The starting design was a 70-residue minibinder of two helices, set against an HTH araC/xylS-type domain-containing protein from Actinomycetes.

Target sequence: MTVSAAFGAERRAATQNAEAGTAQGGAGIERGERGNHVLLLDLETFDPKDRVDAFHEALTDDSVPNDIAHETSATGIRARIEAWRLGPLDLVDVRSTGFEVRRTARHVRGHRERPVVSFSLQTSGVHHAENADERYLLGTDDVAVFHELAPRRYGWSGEGSSQAVTIDMEHLGVPVDTVVRASVRLRSSPLHDLVLNHLRTLWRDPGTLAADPGAATLGNGTTDLFRALLTSAAHDTDDRRVRAAMDDSLATRVMAYVRRNLTDPELTPERIAREHAVSRRQLYAVLGRAGISLEQWVIGERLETACRLLTSPRHVGLPISAVAARSGFTSPSHFTRRFRAAYGVTPREWRRLRIQDTARSRPTDS

Starting binder: GLVERMYYRMRRAMIRLFRRALRDLFERVRRERGPGARLTPDERREFDRIYDNFFRNLDALEDQFDRFVR

In silico complex, binder last:
Amino acid sequence: MTVSAAFGAERRAATQNAEAGTAQGGAGIERGERGNHVLLLDLETFDPKDRVDAFHEALTDDSVPNDIAHETSATGIRARIEAWRLGPLDLVDVRSTGFEVRRTARHVRGHRERPVVSFSLQTSGVHHAENADERYLLGTDDVAVFHELAPRRYGWSGEGSSQAVTIDMEHLGVPVDTVVRASVRLRSSPLHDLVLNHLRTLWRDPGTLAADPGAATLGNGTTDLFRALLTSAAHDTDDRRVRAAMDDSLATRVMAYVRRNLTDPELTPERIAREHAVSRRQLYAVLGRAGISLEQWVIGERLETACRLLTSPRHVGLPISAVAARSGFTSPSHFTRRFRAAYGVTPREWRRLRIQDTARSRPTDS
Amino acid sequence: GLVERMYYRMRRAMIRLFRRALRDLFERVRRERGPGARLTPDERREFDRIYDNFFRNLDALEDQFDRFVR
């Protein structure tokens, strides 16, 4: 075999994978007869030198950014991630060597996917978590709720495993405030142990449950149990932890609102405050405590949107002026100046650099 | 949701790592013996391992995900 012939094999493989990625949506197999299981990651199938890249791709990219650190050497890490589907719910089992995920305020601002909520059990090891400047440990007798609306850190030392039930926040249909309020006080609800025991039962044999004809109905019923627990735990109370969690998430909720309205000429501080049921003073105070100037943050958000457009495969051909307009800037020259001031390179230079980096790996600082 | 995000990212990672592994092999051959050089038997076995591992793992992931979403 010659080098030229071997290179042809690489091209054929890339073409097959591109076609499979775009064409597979319509050719699905009936859920009830074949189970709803997928092995998303098994690091043992990767060359040791590639394991860190594979692990990080499972948990993070430009649309859902995070920082990830590993306790052991890059070639010594192990992980297995698999999932089952139960109607609107995904049951996700993570087993791995020690790691930590850090999600900063910048990462939360860069989040572009529909947020999910997870109801999580730690099944081995000790889960370390940090939210709203509070550190805590999650044992096997706790249900934890994780949302994507605020900065956090989480992970474990040594080998560990967790079992999470995840759902799109929009499908969950509980007000965002309720999710945030409940997340710091689940144990205070009389429904906590009911939901804990239900989750333990789901996790005894998820494959059998996912294959059952009643799986979608079970998933809908389980979602109602989650709604009940969140409503119960969020019950109106003057709790300092609840106030801290609400304040900590306000900046993120404002960021989501601004992203949806970036090009709206009527996006004002007054409208933002009204939409979030806070005074203008309270809005600025909470943003100030998070280190956020509202005006500078809006400009930064528009620049971050531009970064993603400049490197998106779908938008690689867009002129710089079109990128500026889609990001909410009215002047391409103003856009270029603000972009250079923030990132040290022009938008054209950024696109060129990201195309080279995409051929090697994806950066995490978008 | 979350599983779809992980699937598309893992698929992309597998393709990228496959391309990188082949590129490293071909650049090494080219550097050592110049353009158009034939693969040695050991290099052919390395190519076959890279090729077979990629397609086995990708086909498994795609088949499972197709069932998962339907």

All structures and effects here were computed, not measured, with each effect resting on how a structure prediction model rated the interface.

The binder's first helix laid M6, M10, M14 and L17 along a hydrophobic patch that included target L40, L41, F46 and I81. Beside them, binder R9, R12, R16 and R20 formed salt bridges with an acidic row of target D50, D53, E57 and D61. On the second helix, Q64 and F68 rested on the target's strands around V38.

Each mutant was compared with the reference, meaning the best design so far. All replacements were in the binder.

The first mutant, M10V with F47Y, was predicted to improve binding and became the reference. The shorter valine kept target L41 and A58 but no longer reached F46. The tyrosine, on the second helix, stayed against target M1 and left A6. Binder F55 and N57 gained contacts with target N17 and T45, respectively, so the second helix may have settled more closely, though neither replacement could be credited alone.

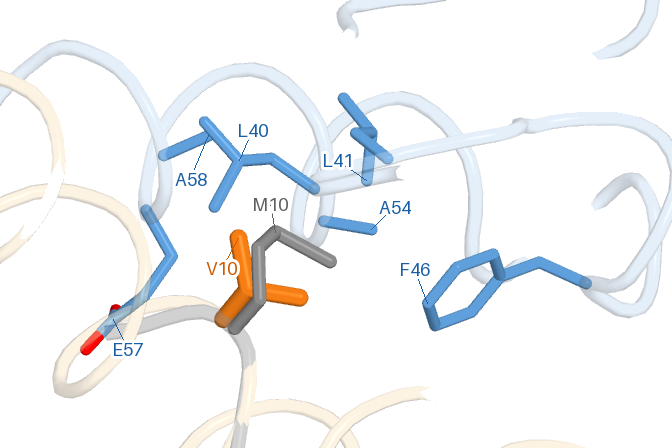
M10V beside target L41, F46 and A58, with the old side chain gray, the new one orange and target residues blue. The close-ups each come from a single predicted structure, whose polar contacts are dashed; a bond that most other predictions lack is treated as absent in the text.

R9E with L39K was predicted to impair binding severely. Binder R9 had formed a salt bridge with target D61 and hydrogen bonds to the backbone of E57 and A58, while the binder's loop residue L39 had held target M1. The mutant could not be placed reliably. Repulsion between glutamate and the acidic row was a plausible cause, but the loop change may have contributed.

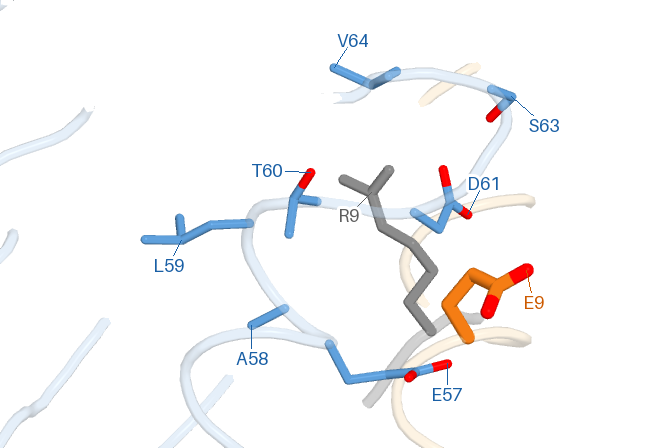
R9E, overlaid on the reference pose, near target E57, A58 and D61.

Combining V10Y and F68M was predicted to destabilize the complex. The tyrosine reached target L40, F46 and the backbone of D42 but gave up A58. Methionine kept part of the phenylalanine's site on the strands, losing target A83 and D90. A flexible chain may have covered that surface less well than a ring, or the bulk at position 10 may have disturbed the first helix.

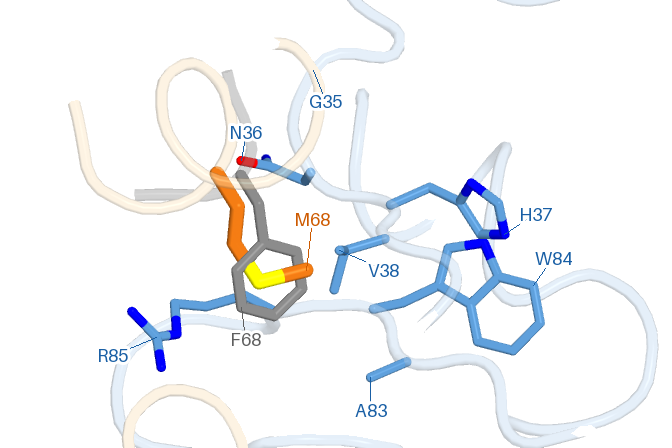
F68M against target V38, A83, W84 and R85.

For R20F with R38L, the prediction was greatly impaired binding. Binder R20 had paired with target D50 and D53, whereas phenylalanine found no lasting partner. Loop position 38 only grazed the target's N-terminus with either side chain. The lost salt bridges were the likelier cause, although hydrogen bonds from binder R9, L39 and N53 also disappeared.

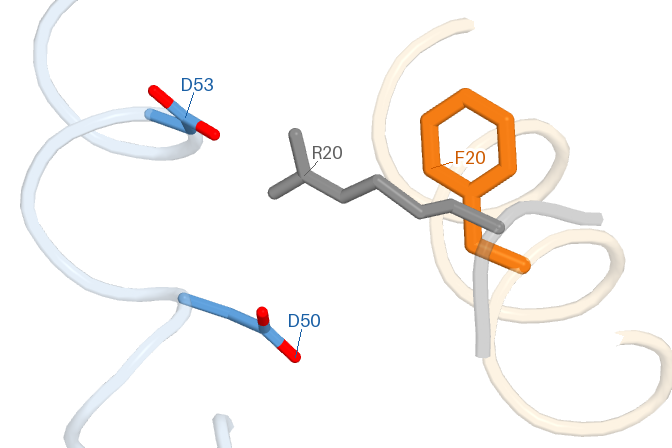
R20F beside target D50 and D53.

The mutant carrying G1K and R5Y was predicted to impair binding. On the first helix, R5 had lain against target V64 and E113 and paired with E148. Tyrosine instead met target R12 and D61, and the binder shifted, losing its own R12 salt bridge to target D61. The terminal lysine made only glancing contact, which suggested that R5 had helped set the pose.

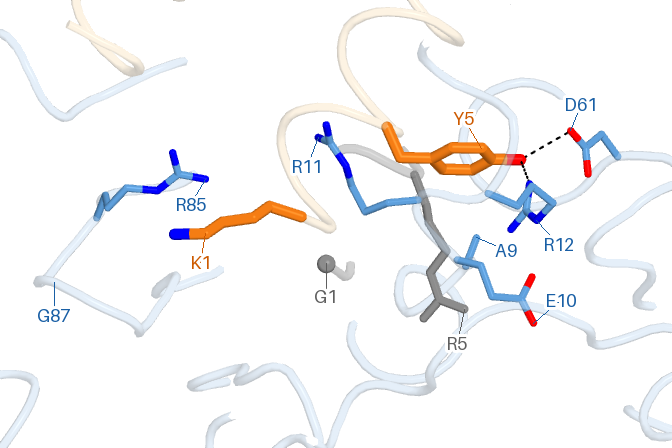
R5Y and G1K with target R12, D61 and R85.

F26A with F68Y left predicted binding about the same and was not kept. Alanine gave up the first helix's contacts with target V3, A6 and F7. Tyrosine preserved the ring's packing at position 68 and added hydrogen bonds to target D90 and the W84 backbone. Either both changes mattered little, or a gain offset a loss.

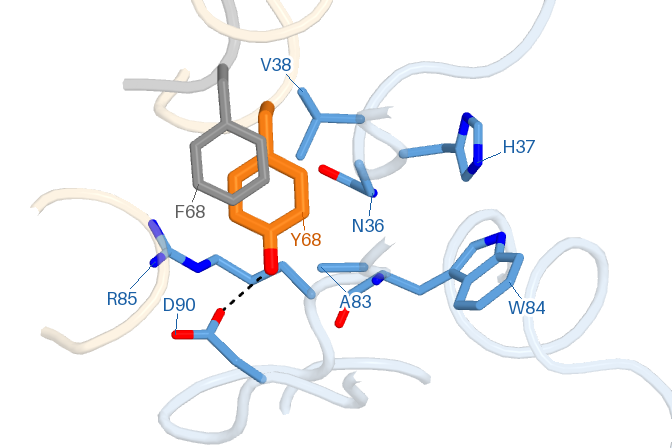
F68Y among target V38, W84, R85 and D90.

Together, N57L and Q64H were predicted to destabilize the complex greatly. On the second helix, leucine still touched target T45 and histidine still touched target V38, but the glutamine's hydrogen bond to the target L39 backbone was gone. Binder L39 and N53 also lost their bonds to the target backbone. Histidine may have lacked the reach or geometry to replace glutamine, though its effect was not isolated.

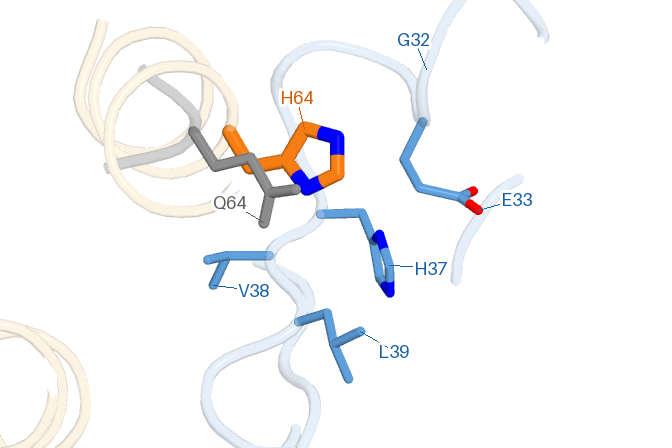
Q64H near target E33, V38 and L39.

Y51F with D59I made little difference to predicted stability, so the reference stood. Phenylalanine kept target A13 and added E10, while isoleucine traded a faint contact with target N17 for packing against G21. Binder N57 meanwhile left target T45. Making this stretch of the second helix more hydrophobic brought no evident benefit.

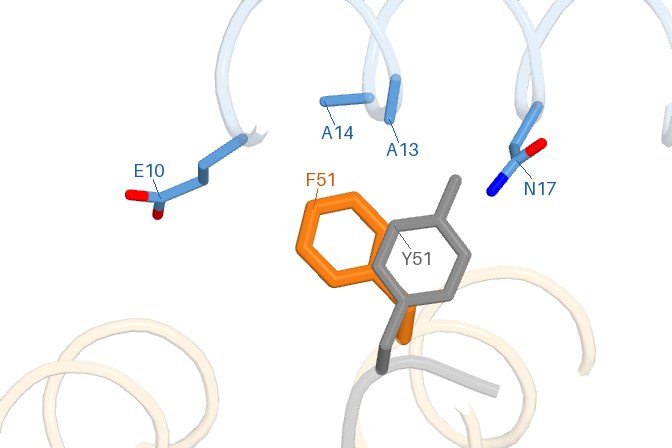
Y51F beside target E10 and A13.

F26R with D63R was predicted to stabilize the complex, and both replacements were carried forward into a new reference. Arginine at position 26 gave up the ring's contacts with target V3, A6 and F7, and position 63 went from brushing target G21 to brushing E30. The contacts did not explain the gain. Added positive charge may have suited the acidic target surface at longer range.

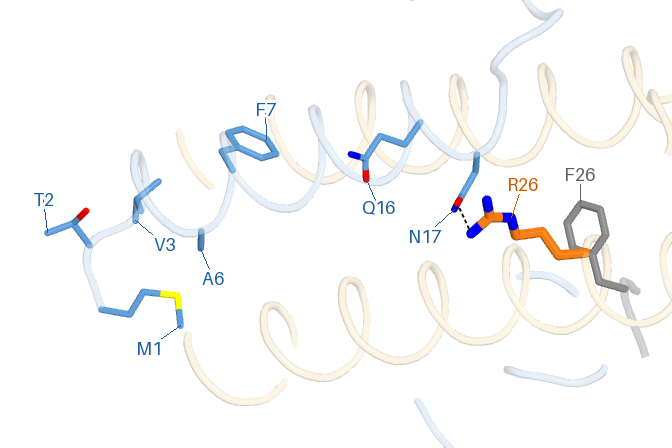
F26R with target V3, A6 and F7.

Introducing Y51W and L58R was predicted to impair binding. Neither second-helix position had a steady partner in the reference. Tryptophan now lay against target A9, E10 and A13, and arginine hydrogen-bonded to target N17, while binder F68 lost target D90. Engaging the target's N-terminal region may have compromised the fit on the strands.

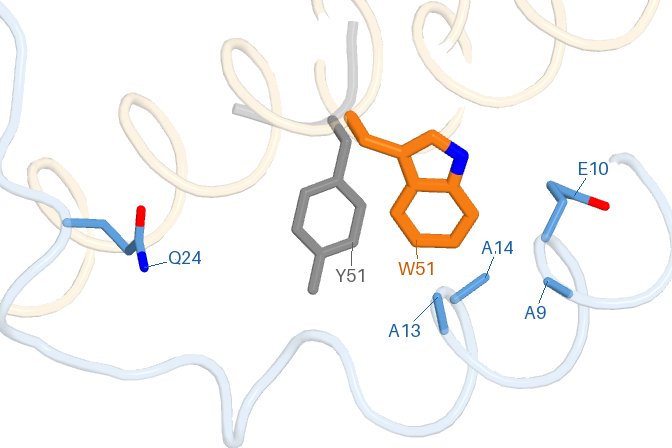
Y51W against target A9, E10 and A13.

With L2W and M14Y, predicted binding was essentially unchanged, and neither was retained. Tryptophan kept target V116 and exchanged T166 for I81 and V92. Tyrosine kept the methionine's contact with target F46 and added a hydrogen bond to T45. These first-helix sites apparently had room for aromatic rings without needing them.

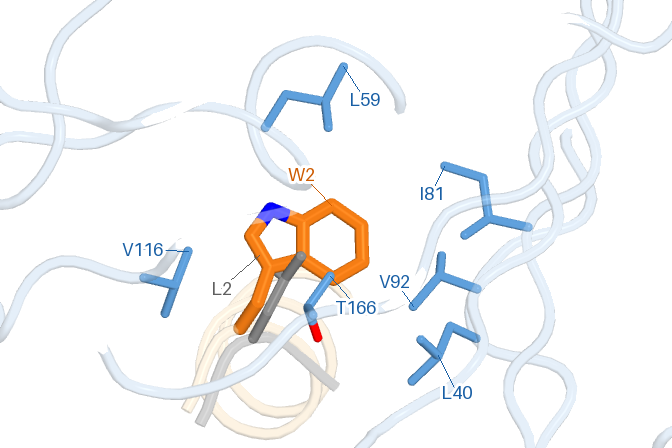
L2W among target I81, V92, V116 and T166.

R26K with F55D was predicted neither to stabilize nor to destabilize the complex appreciably. The old side chains had no persistent contacts, and the new ones only skimmed target V3 and T15, respectively. Both positions seemed peripheral, and the reference stayed.

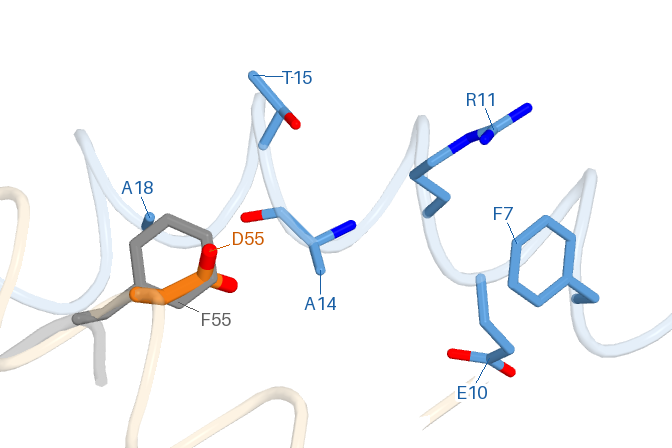
F55D near target A14, T15 and A18.

Pairing R44Y with Q64K was predicted to destabilize the complex. Position 44, on the second helix, engaged the target in neither form. In this reference, binder Q64 hydrogen-bonded to target E33 and the L39 backbone, and lysine kept only the packing against V38. As with histidine, the result suggested that this site needed the amide's hydrogen bonds as well as a side chain to fill it.

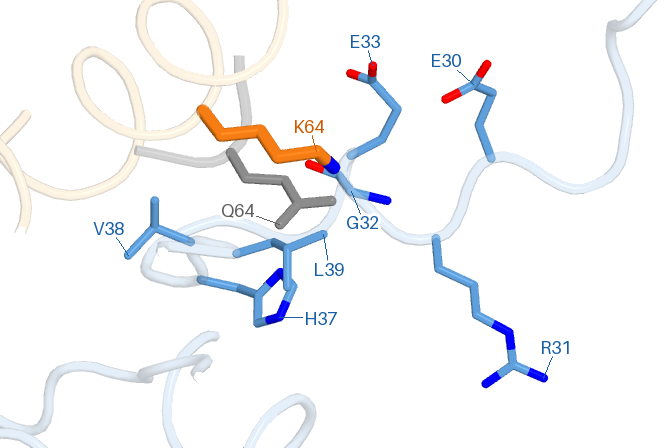
Q64K beside target E33, V38 and L39.

D52Y with E62V had no clear effect on predicted binding and was set aside. Neither second-helix position held the target before or after. Binder N53 lost its hydrogen bond to the target T45 backbone, so that loss alone probably did not explain the earlier setbacks in which it appeared.

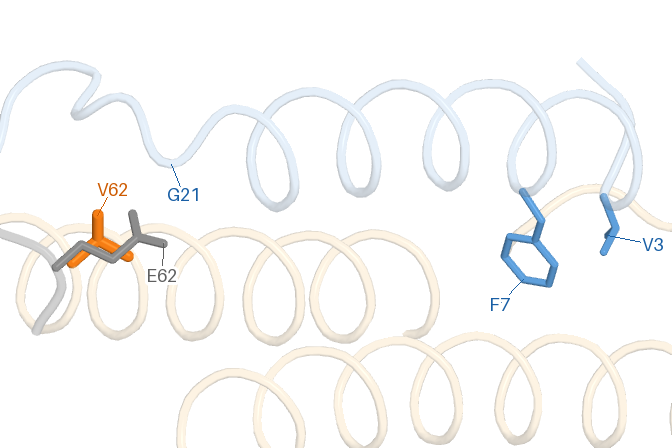
E62V with target V3, F7 and G21.

The predicted stability of the Y47W and F55Y mutant roughly matched that of the reference, which was retained. Where neither old side chain had a steady contact, tryptophan reached target F7 and E10, and tyrosine grazed target T15. Extra packing near the target's N-terminus again seemed to add little.

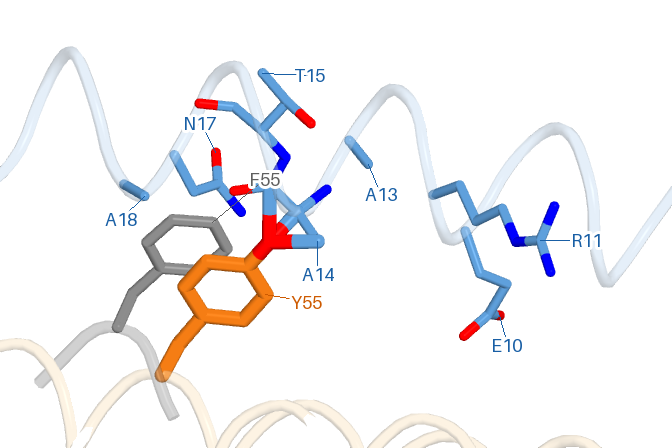
F55Y near target A14, T15 and N17.

R26E with F55E was predicted to leave binding much as it was and was not adopted. Unlike arginine, glutamate 26 touched target V3 and F7, while position 55 remained without a partner. Tolerance of this charge reversal argued against positive charge at position 26 as the source of the earlier gain.

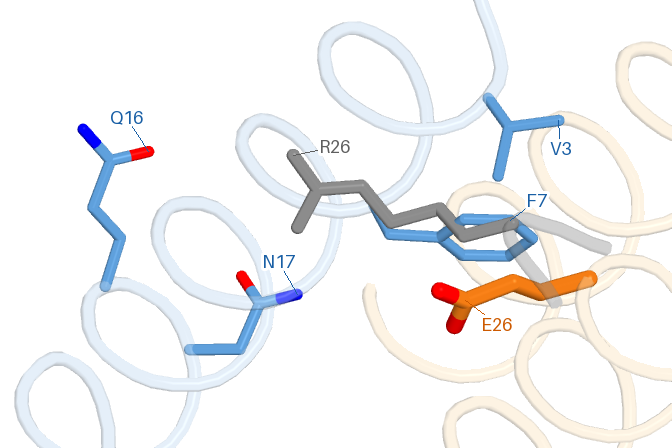
R26E beside target V3 and F7.

The best design overall carried M10V, F26R, F47Y and D63R. Together these were predicted to improve binding greatly over the start, and the interface was modelled with confidence.

Final binder: GLVERMYYRVRRAMIRLFRRALRDLRERVRRERGPGARLTPDERREYDRIYDNFFRNLDALERQFDRFVR

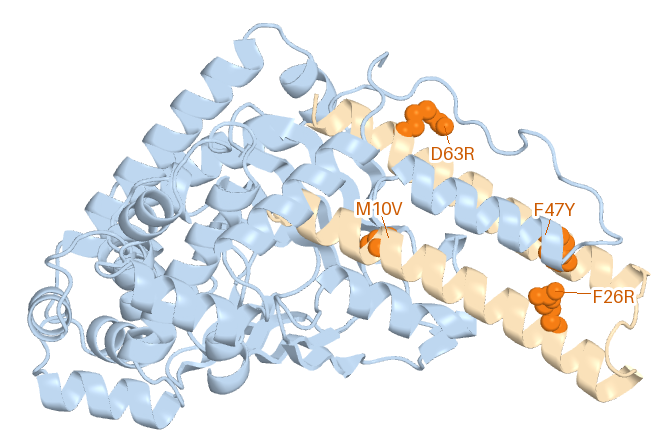
The final complex, with the target pale blue, the binder pale orange and the side chains changed from the start as orange spheres.

The predictions favored a binder whose first helix offered arginines at 9, 12, 16 and 20 to the target's acidic row, and another at 5 to target E148. Alongside them, binder L2, M6, V10, M14 and L17 supplied hydrophobic packing, with room for rings at 2 and 14 and the best result from a compact side chain at 10. On the second helix, the favored choices were glutamine at 64, bonded to the target L39 backbone, and an aromatic ring at 68 on the strands.

Because replacements came in pairs, these preferences remained inferences. The changes to avoid appeared to be removing the binder's arginines at 5, 9 or 20, replacing its Q64, and combining a bulky residue at 10 with loss of the ring at 68. Binder positions 26 and 55 accepted varied chemistry, and larger rings against the target's N-terminal region brought no predicted gain.